User: How does a minibinder grip a surface where exposed hydrophobic side chains lie among amides, charges and backbone groups that need polar partners? This site belongs to methylthioribulose-1-phosphate dehydratase from Saprospira.

Target: MGFSLRPFHLFSCYDMSIIPKETAEQLAQLIRAWNAKGFSPATSTNYSFRVGADRLAISKSGRDKSQFSAQDFMLVDLKGRALPPFEGERSSAETLLHTVLYEENEAINVVVHTHSIYGTLLSDYYLKQGNLRLSQYELLKALPQFDSHEVDFELPIFPNTQDIEQLSEDFRQLYLAQPTTIAYLIAGHGLYTWGKSIAEAKRHLEALEFLLEVHYKKLLLAPH

Starting binder: DIIDEVERAFDEFNRGGGDDDDRAERRRRSLQQRIMVRVFVAIHDADEDEKRRLRRGFKKIYDRHKDDPNLSEIARRELKFYKALIARLA

A model of the two together, with the target as the first chain:
Amino acid sequence: MGFSLRPFHLFSCYDMSIIPKETAEQLAQLIRAWNAKGFSPATSTNYSFRVGADRLAISKSGRDKSQFSAQDFMLVDLKGRALPPFEGERSSAETLLHTVLYEENEAINVVVHTHSIYGTLLSDYYLKQGNLRLSQYELLKALPQFDSHEVDFELPIFPNTQDIEQLSEDFRQLYLAQPTTIAYLIAGHGLYTWGKSIAEAKRHLEALEFLLEVHYKKLLLAPH
Amino acid sequence: DIIDEVERAFDEFNRGGGDDDDRAERRRRSLQQRIMVRVFVAIHDADEDEKRRLRRGFKKIYDRHKDDPNLSEIARRELKFYKALIARLA
């Protein structure tokens, strides 16, 4: 109550503590659609969008993606700490894999993580190589910085670990070295990708999940 | 050995100065990514003795090059990464 009569900047703090309902509903609709495509088996995938310079709305832990709604988001700061009124809620166990990306690039406004069969299989299969290379696919034109005919698109593959703080720092180091990356794989786990908007993150996710499936099926067609 | 691989890769990062052929620059960026991820795997798998060995290896590379004014952009970034690894493995 005492803060409601304060100067304008205090009122802006209240605005930043509110999750934008339209954005949350738009992303929730996509999350349900992605679940219907098989990208979120069980409850372990997670999704976020930026709310102000130092906050994000992120999926709560353990939420059913087939029924995901705007109410399944909560606010955290860039250190992953729950913000009012969500102090009693638990965000995704992988929250720090989101916050590090928002910290390193102010243009990132949406981060999404999926567990498709193909991302899981290929990230494990290619771990020793350090990345998965995608080349000569028409859909690569949907990805940024791409010269469609001469450039391989490479997805770095991180080791799967329970030490999320350390994995977050590994994300940071690669991002600092290569800030034009748009996606990471975690071995035997899945895909992280991001964008400047819901539309861009959607484009990246859907293109990459399609390419992962095509690549896997191409391996099945190859002569032995 | 991952430290030997990093050392050889560093020489490649520092060749050409970054103003050369686009294909060569993409090749160096690809190598940078692959080596960094393999370093993450090596550290993930390391016991305490191996972490100390890795730390010494990165420190040697860092100290050899930290004062070189002619480093390429990629090589300069790699030294920042090695510095972060030295602190992490302390």

Model: It has to cover the nonpolar patch while replacing the hydrogen bonds that water supplied. Every structure and outcome here is computed, with no laboratory measurement. The binder uses its second and fourth helices. Residues cited with numbers up to 90 are the binder's; higher ones are the target's. Each candidate is built on the incumbent, the best design so far, and compared with it.

User: On helix 4, R77 touches target A177, while R88 hydrogen-bonds to Q166 and pairs with D170. What should R77E with R88S do to binding?

Model: Probably weaken it greatly. No reliable pose emerges. Losing the salt bridge and adding an acid to this face may both hurt.

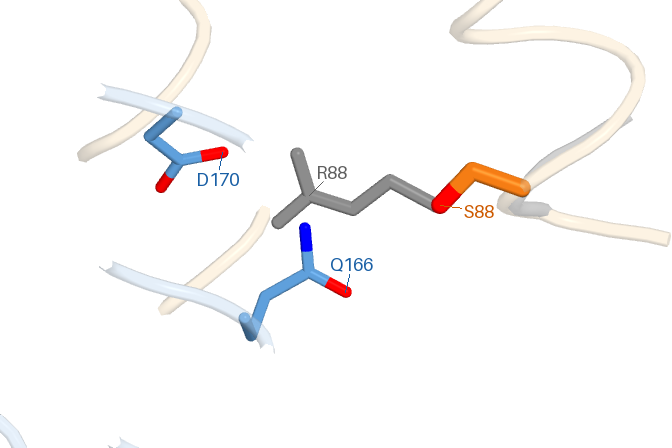
R88S overlaid on the earlier pose near Q166 and D170, with the old side chain gray, the new orange and target residues blue. The close-ups each come from a single predicted structure, whose polar contacts are dashed; some don't hold up in repeat predictions, and the text doesn't count them.

User: F40, on helix 2, rests against F158, P159, D170 and Q173. Would F40M with R88N loosen the hold?

Model: Yes, the predicted hold loosens sharply, and the placement becomes uncertain. Removing the aromatic ring or the charge facing D170 could explain it.

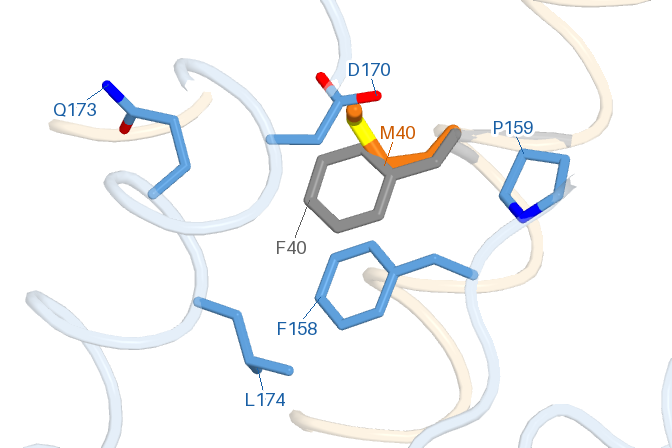
F40M overlaid on the earlier pose near target F158, P159 and D170.

User: S30, on helix 2, hydrogen-bonds to E154. Does binding get worse or better with S30N and R77Y?

Model: Worse, most likely. Y77 bonds to the Q173 backbone, but N30 merely touches E154, and Q33 loses its bond to Q178. Those losses may outweigh the new contacts.

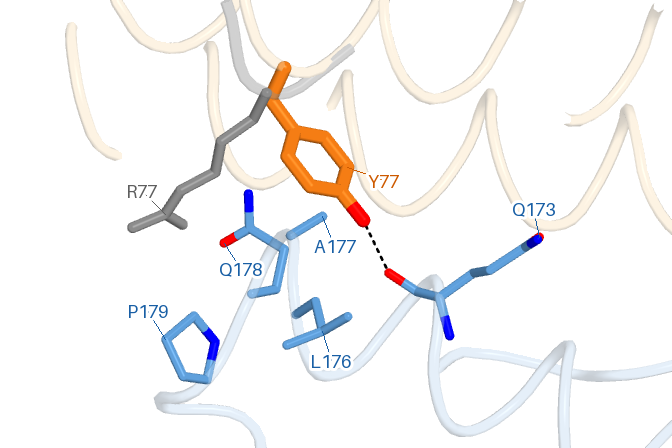
R77Y beside target Q173, L176 and A177.

User: On helix 2, R29 bonds to the A177 backbone and V41 touches P159. Is R29L with V41L worth pursuing?

Model: Yes, it is predicted to bind better and becomes the incumbent. L29 keeps a backbone bond to Q178, L41 reaches L127, and R38 settles against Q129 and G130. The longer hydrophobic reach at 41 may help, though neither mutation is tested alone.

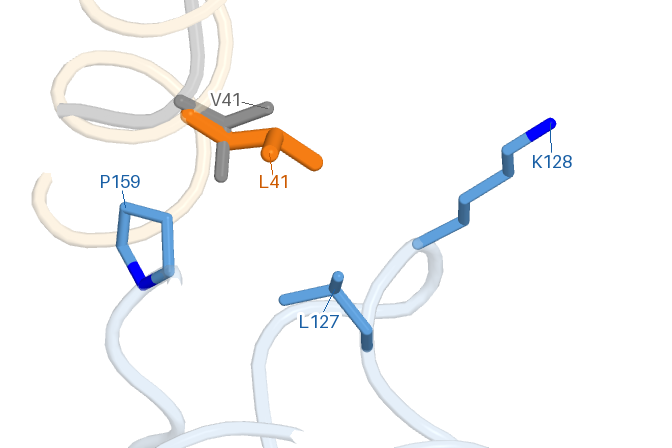
V41L near target L127, K128 and P159.

User: Midway along helix 2, Q33 bonds to N131 and Q178, and V37 touches G130 and P156. I'm considering ordering Q33I with V37F. Does it bind better or worse than the incumbent?

Model: Far worse, by prediction, with no dependable pose. Isoleucine cannot supply the amide's hydrogen bonds, and phenylalanine may crowd the target's strand.

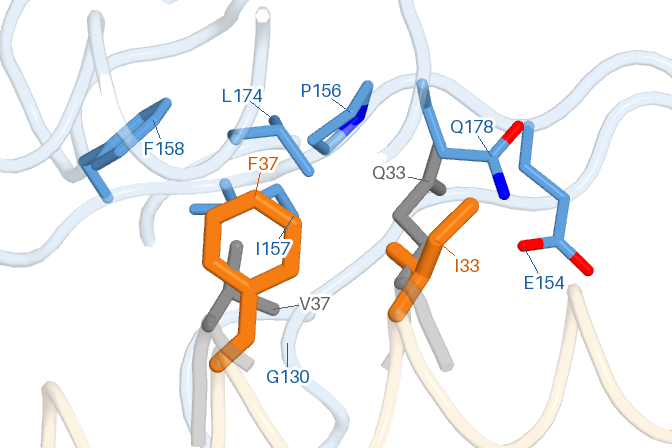
V37F and Q33I near target G130, P156 and Q178.

User: F81, on helix 4, leans on Q173. Does Q33I with F81E improve or worsen binding?

Model: It greatly worsens modelled binding and leaves the pose unresolved. Besides losing the amide, this candidate may pay for burying an acid.

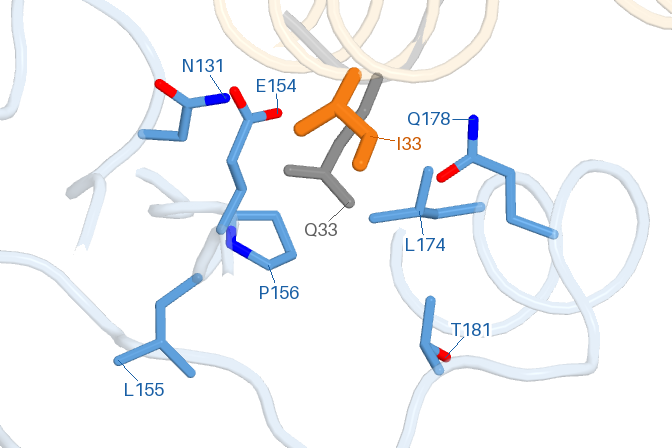
Q33I overlaid on the earlier pose near target N131, P156 and Q178.

User: R77 now bonds to the L176 backbone, and A84, on the same helix, grazes Q173. What would you expect from R77N with A84D?

Model: Probably much weaker binding. N77 makes no steady contact, D84 still only grazes Q173, and R88 loses its bond to Q166. Asparagine may be too short, and aspartate gains no partner.

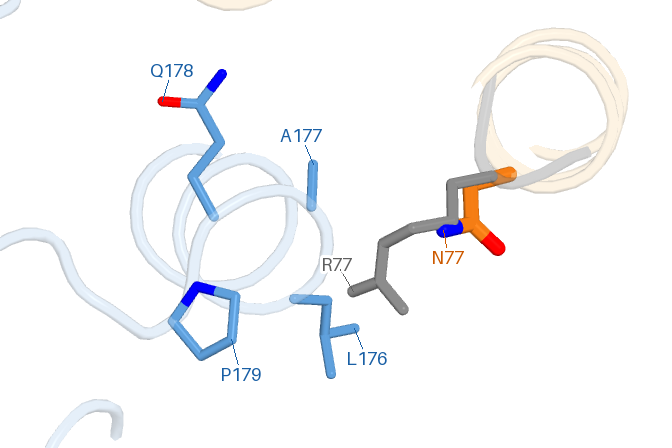
R77N near target L176 and A177.

User: Would V37M with R77K loosen the hold, given V37's contacts with G130 and P156 and R77's bond to L176?

Model: No, it is predicted to tighten, and both mutations join the incumbent. M37 adds I157, F158 and L174 to valine's contacts, K77 bonds to the A177 backbone, and R34 gains a salt bridge to E154. Flexible methionine plausibly fills nonpolar space that valine cannot reach, though lysine may contribute too.

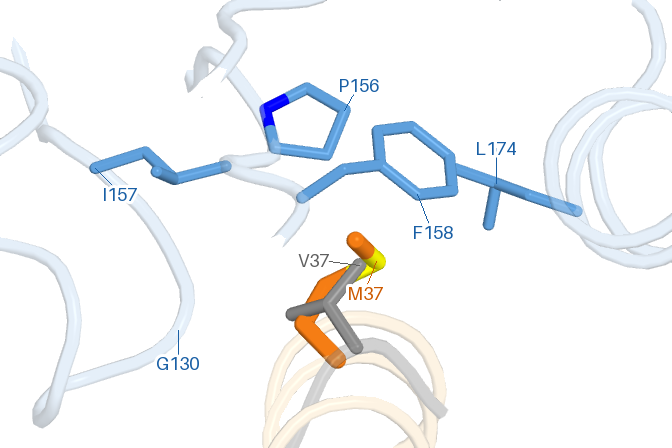
V37M among target G130, P156, I157, F158 and L174.

User: H44, further along helix 2, touches P159 and bonds to the N160 backbone. Is binding worse or better with H44Y and the reversal M37V?

Model: Worse, most likely. V37 lacks methionine's contacts with P156 and L174, while Y44 touches P159 and T161 without the backbone bond. Either loss could matter.

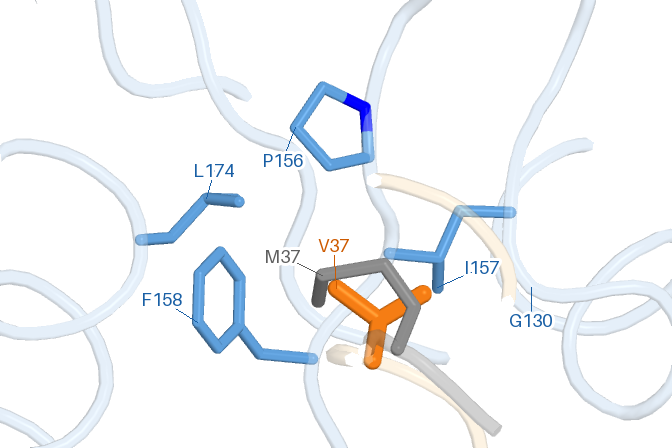
M37V near target P156, F158 and L174.

User: R34 touches N131 and pairs with E154, but sits near positive R133. Is R34E with M37V worth pursuing?

Model: No, it is expected to bind far worse. E34 scarcely reaches the target, and V37 keeps only G130 and P156. An acid cannot pair with E154, which may compound the thinner packing.

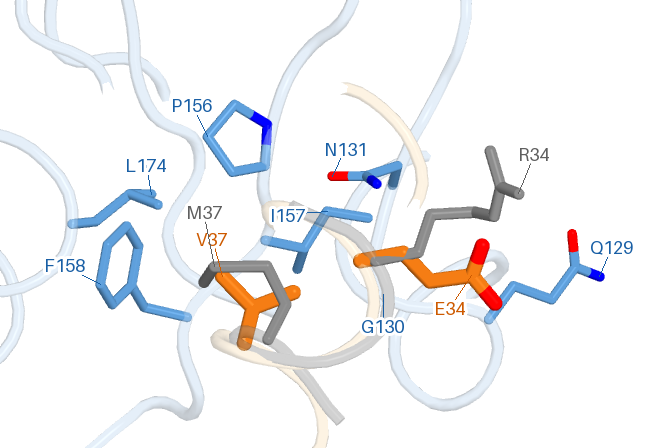
M37V and R34E near target G130, N131 and P156.

User: Q32, on helix 2, hydrogen-bonds to Q178. If I order Q32L with R34Q, should it bind better or worse than the incumbent?

Model: Worse; predicted binding drops. Both new side chains make only glancing contact, and Q33 also loses its bond to Q178. A thinner polar network is the likely cause.

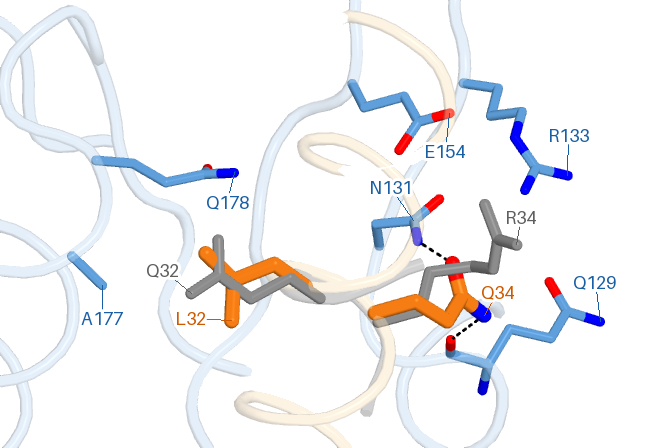
R34Q and Q32L near target N131, E154 and Q178.

User: F40 now lies against F158 and D170, and R34 pairs with E154. Does R34S with F40L improve or worsen binding?

Model: Neither; the prediction looks neutral, so the incumbent stays. S34 bonds to the Q129 backbone, and L40 keeps both contacts. The salt bridge and ring seem replaceable, although opposing effects could be cancelling.

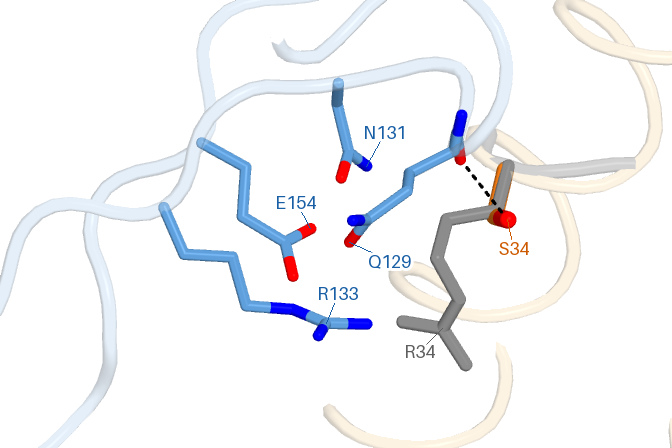
R34S near target Q129, R133 and E154.

User: With Q32 bonded to Q178 and A84 skimming Q173, what should Q32L with A84R do to binding?

Model: Probably weaken it. L32 and R84 hardly engage the target, and K77 lets go of A177. Both candidates containing Q32L fall back, suggesting that the amide is useful.

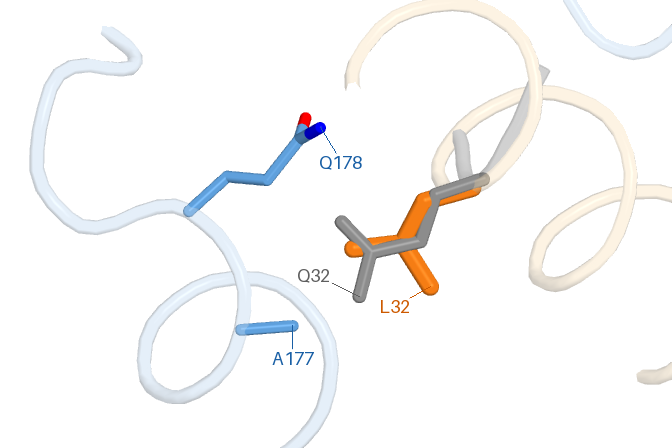
Q32L beside target A177 and Q178.

User: Q33 bridges N131 and Q178, while R38, on the same helix, touches Q129. Would Q33R with R38D loosen the hold?

Model: Yes, severely in the prediction, which finds no convincing pose. Arginine may be too long for glutamine's space, and aspartate too short to reach Q129.

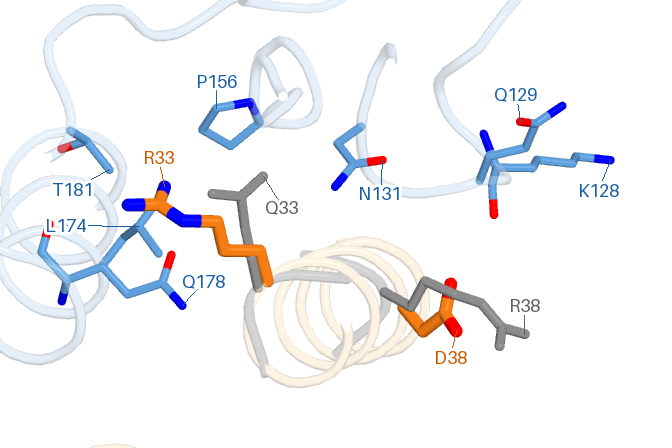
Q33R and R38D overlaid on the earlier pose near target Q129, N131 and Q178.

User: M37 covers the patch around P156, and R88 pairs with D170. Does binding get worse or better with M37Y and R88Q?

Model: Much worse, most likely, and the placement is unreliable. A rigid ring may fit poorly at 37, and neutral glutamine cannot keep the salt bridge.

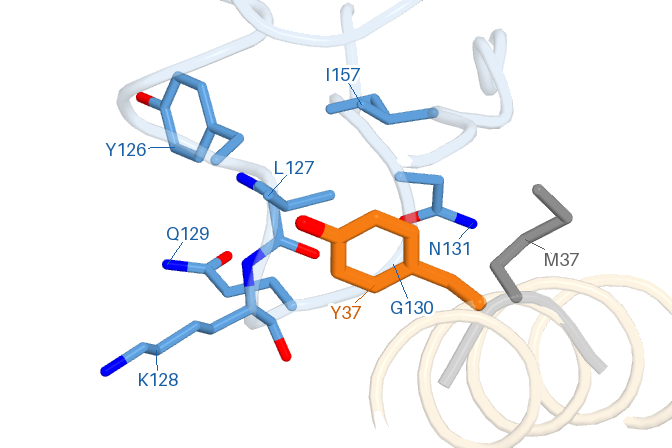
M37Y overlaid on the earlier pose near target L127, G130 and I157.

User: Q33 bonds to N131 and Q178, and H44 to the N160 backbone. Is Q33Y with H44Y worth pursuing?

Model: No, computed binding is far worse. Y33 touches P156, L174 and their neighbours, and Y44 bonds to D170, but the original hydrogen bonds vanish. Added packing apparently cannot replace them.

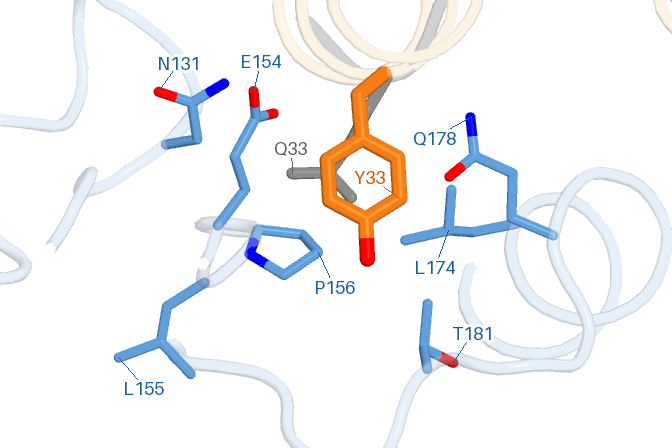
Q33Y among target N131, P156, L174 and Q178.

User: I'm weighing an order for Q33E with A84P, changing the bridge from N131 to Q178 and the alanine near Q173. Better or worse than the incumbent?

Model: Worse; expected binding drops steeply, with no trustworthy pose. Glutamate keeps glutamine's shape but loses its hydrogen-bond donor, and proline may distort helix 4.

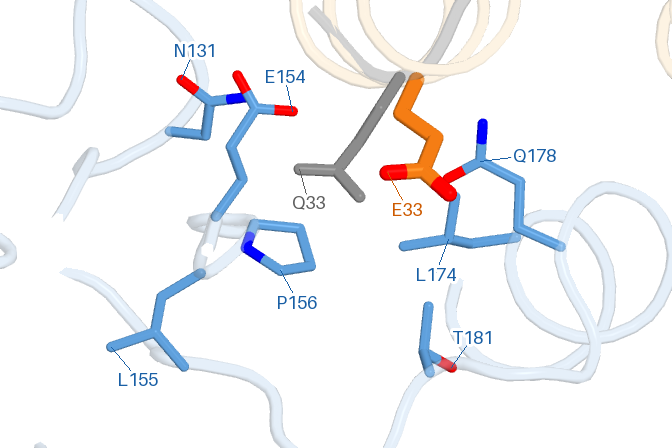
Q33E overlaid on the earlier pose near target N131, E154 and Q178.

User: L29 bonds through its backbone to Q178, and R38 rests on Q129. Does L29V with R38L improve or worsen binding?

Model: It greatly worsens predicted binding. V29 keeps the bond and L38 touches K128 and G130, so local contacts explain little. Elsewhere, R34 loses its salt bridge and K77 its backbone bond, perhaps because the binder shifts.

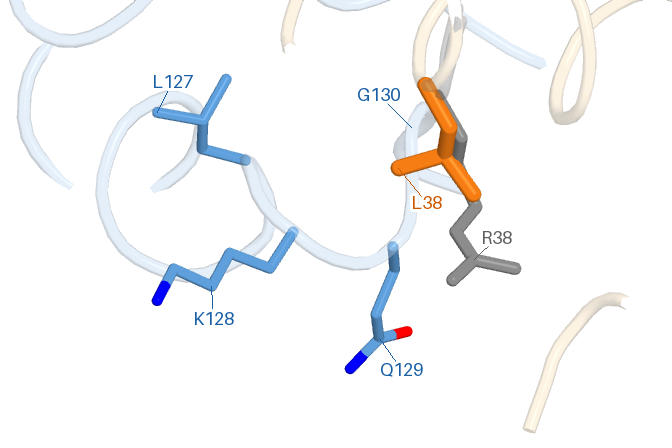
R38L near target K128, Q129 and G130.

User: Which design is best overall, and what does this target want?

Model: The incumbent carrying R29L, V37M, V41L and R77K, which is predicted to bind far better than the start.

Final binder: DIIDEVERAFDEFNRGGGDDDDRAERRRLSLQQRIMMRVFLAIHDADEDEKRRLRRGFKKIYDRHKDDPNLSEIARKELKFYKALIARLA

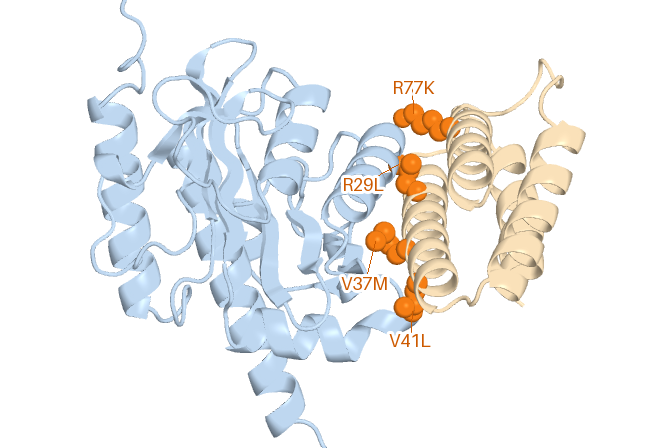
The final complex, with the target pale blue, the binder pale orange and side chains that differ from the start as orange spheres.

The predictions favor a nonpolar face on helix 2: M36 against L174 and A177, flexible M37 over P156 to F158, phenylalanine or leucine at 40, and L41 reaching L127 and P159. Around it they favor hydrogen-bonding side chains, especially Q33 between N131 and Q178, supported by S30, Q32 and H44. L29 and R38 sit at the rim, and position 34 accepts arginine or, alongside L40, serine. On helix 4, they favor long positive side chains, K77 at the A177 backbone and R88 opposite D170, with F81 against Q173.

They argue against replacing Q33 or R88, putting leucine at 32 or aromatic rings at 37, and adding acids or proline to the binding face. Because the mutations come in pairs, each single-position preference remains an inference.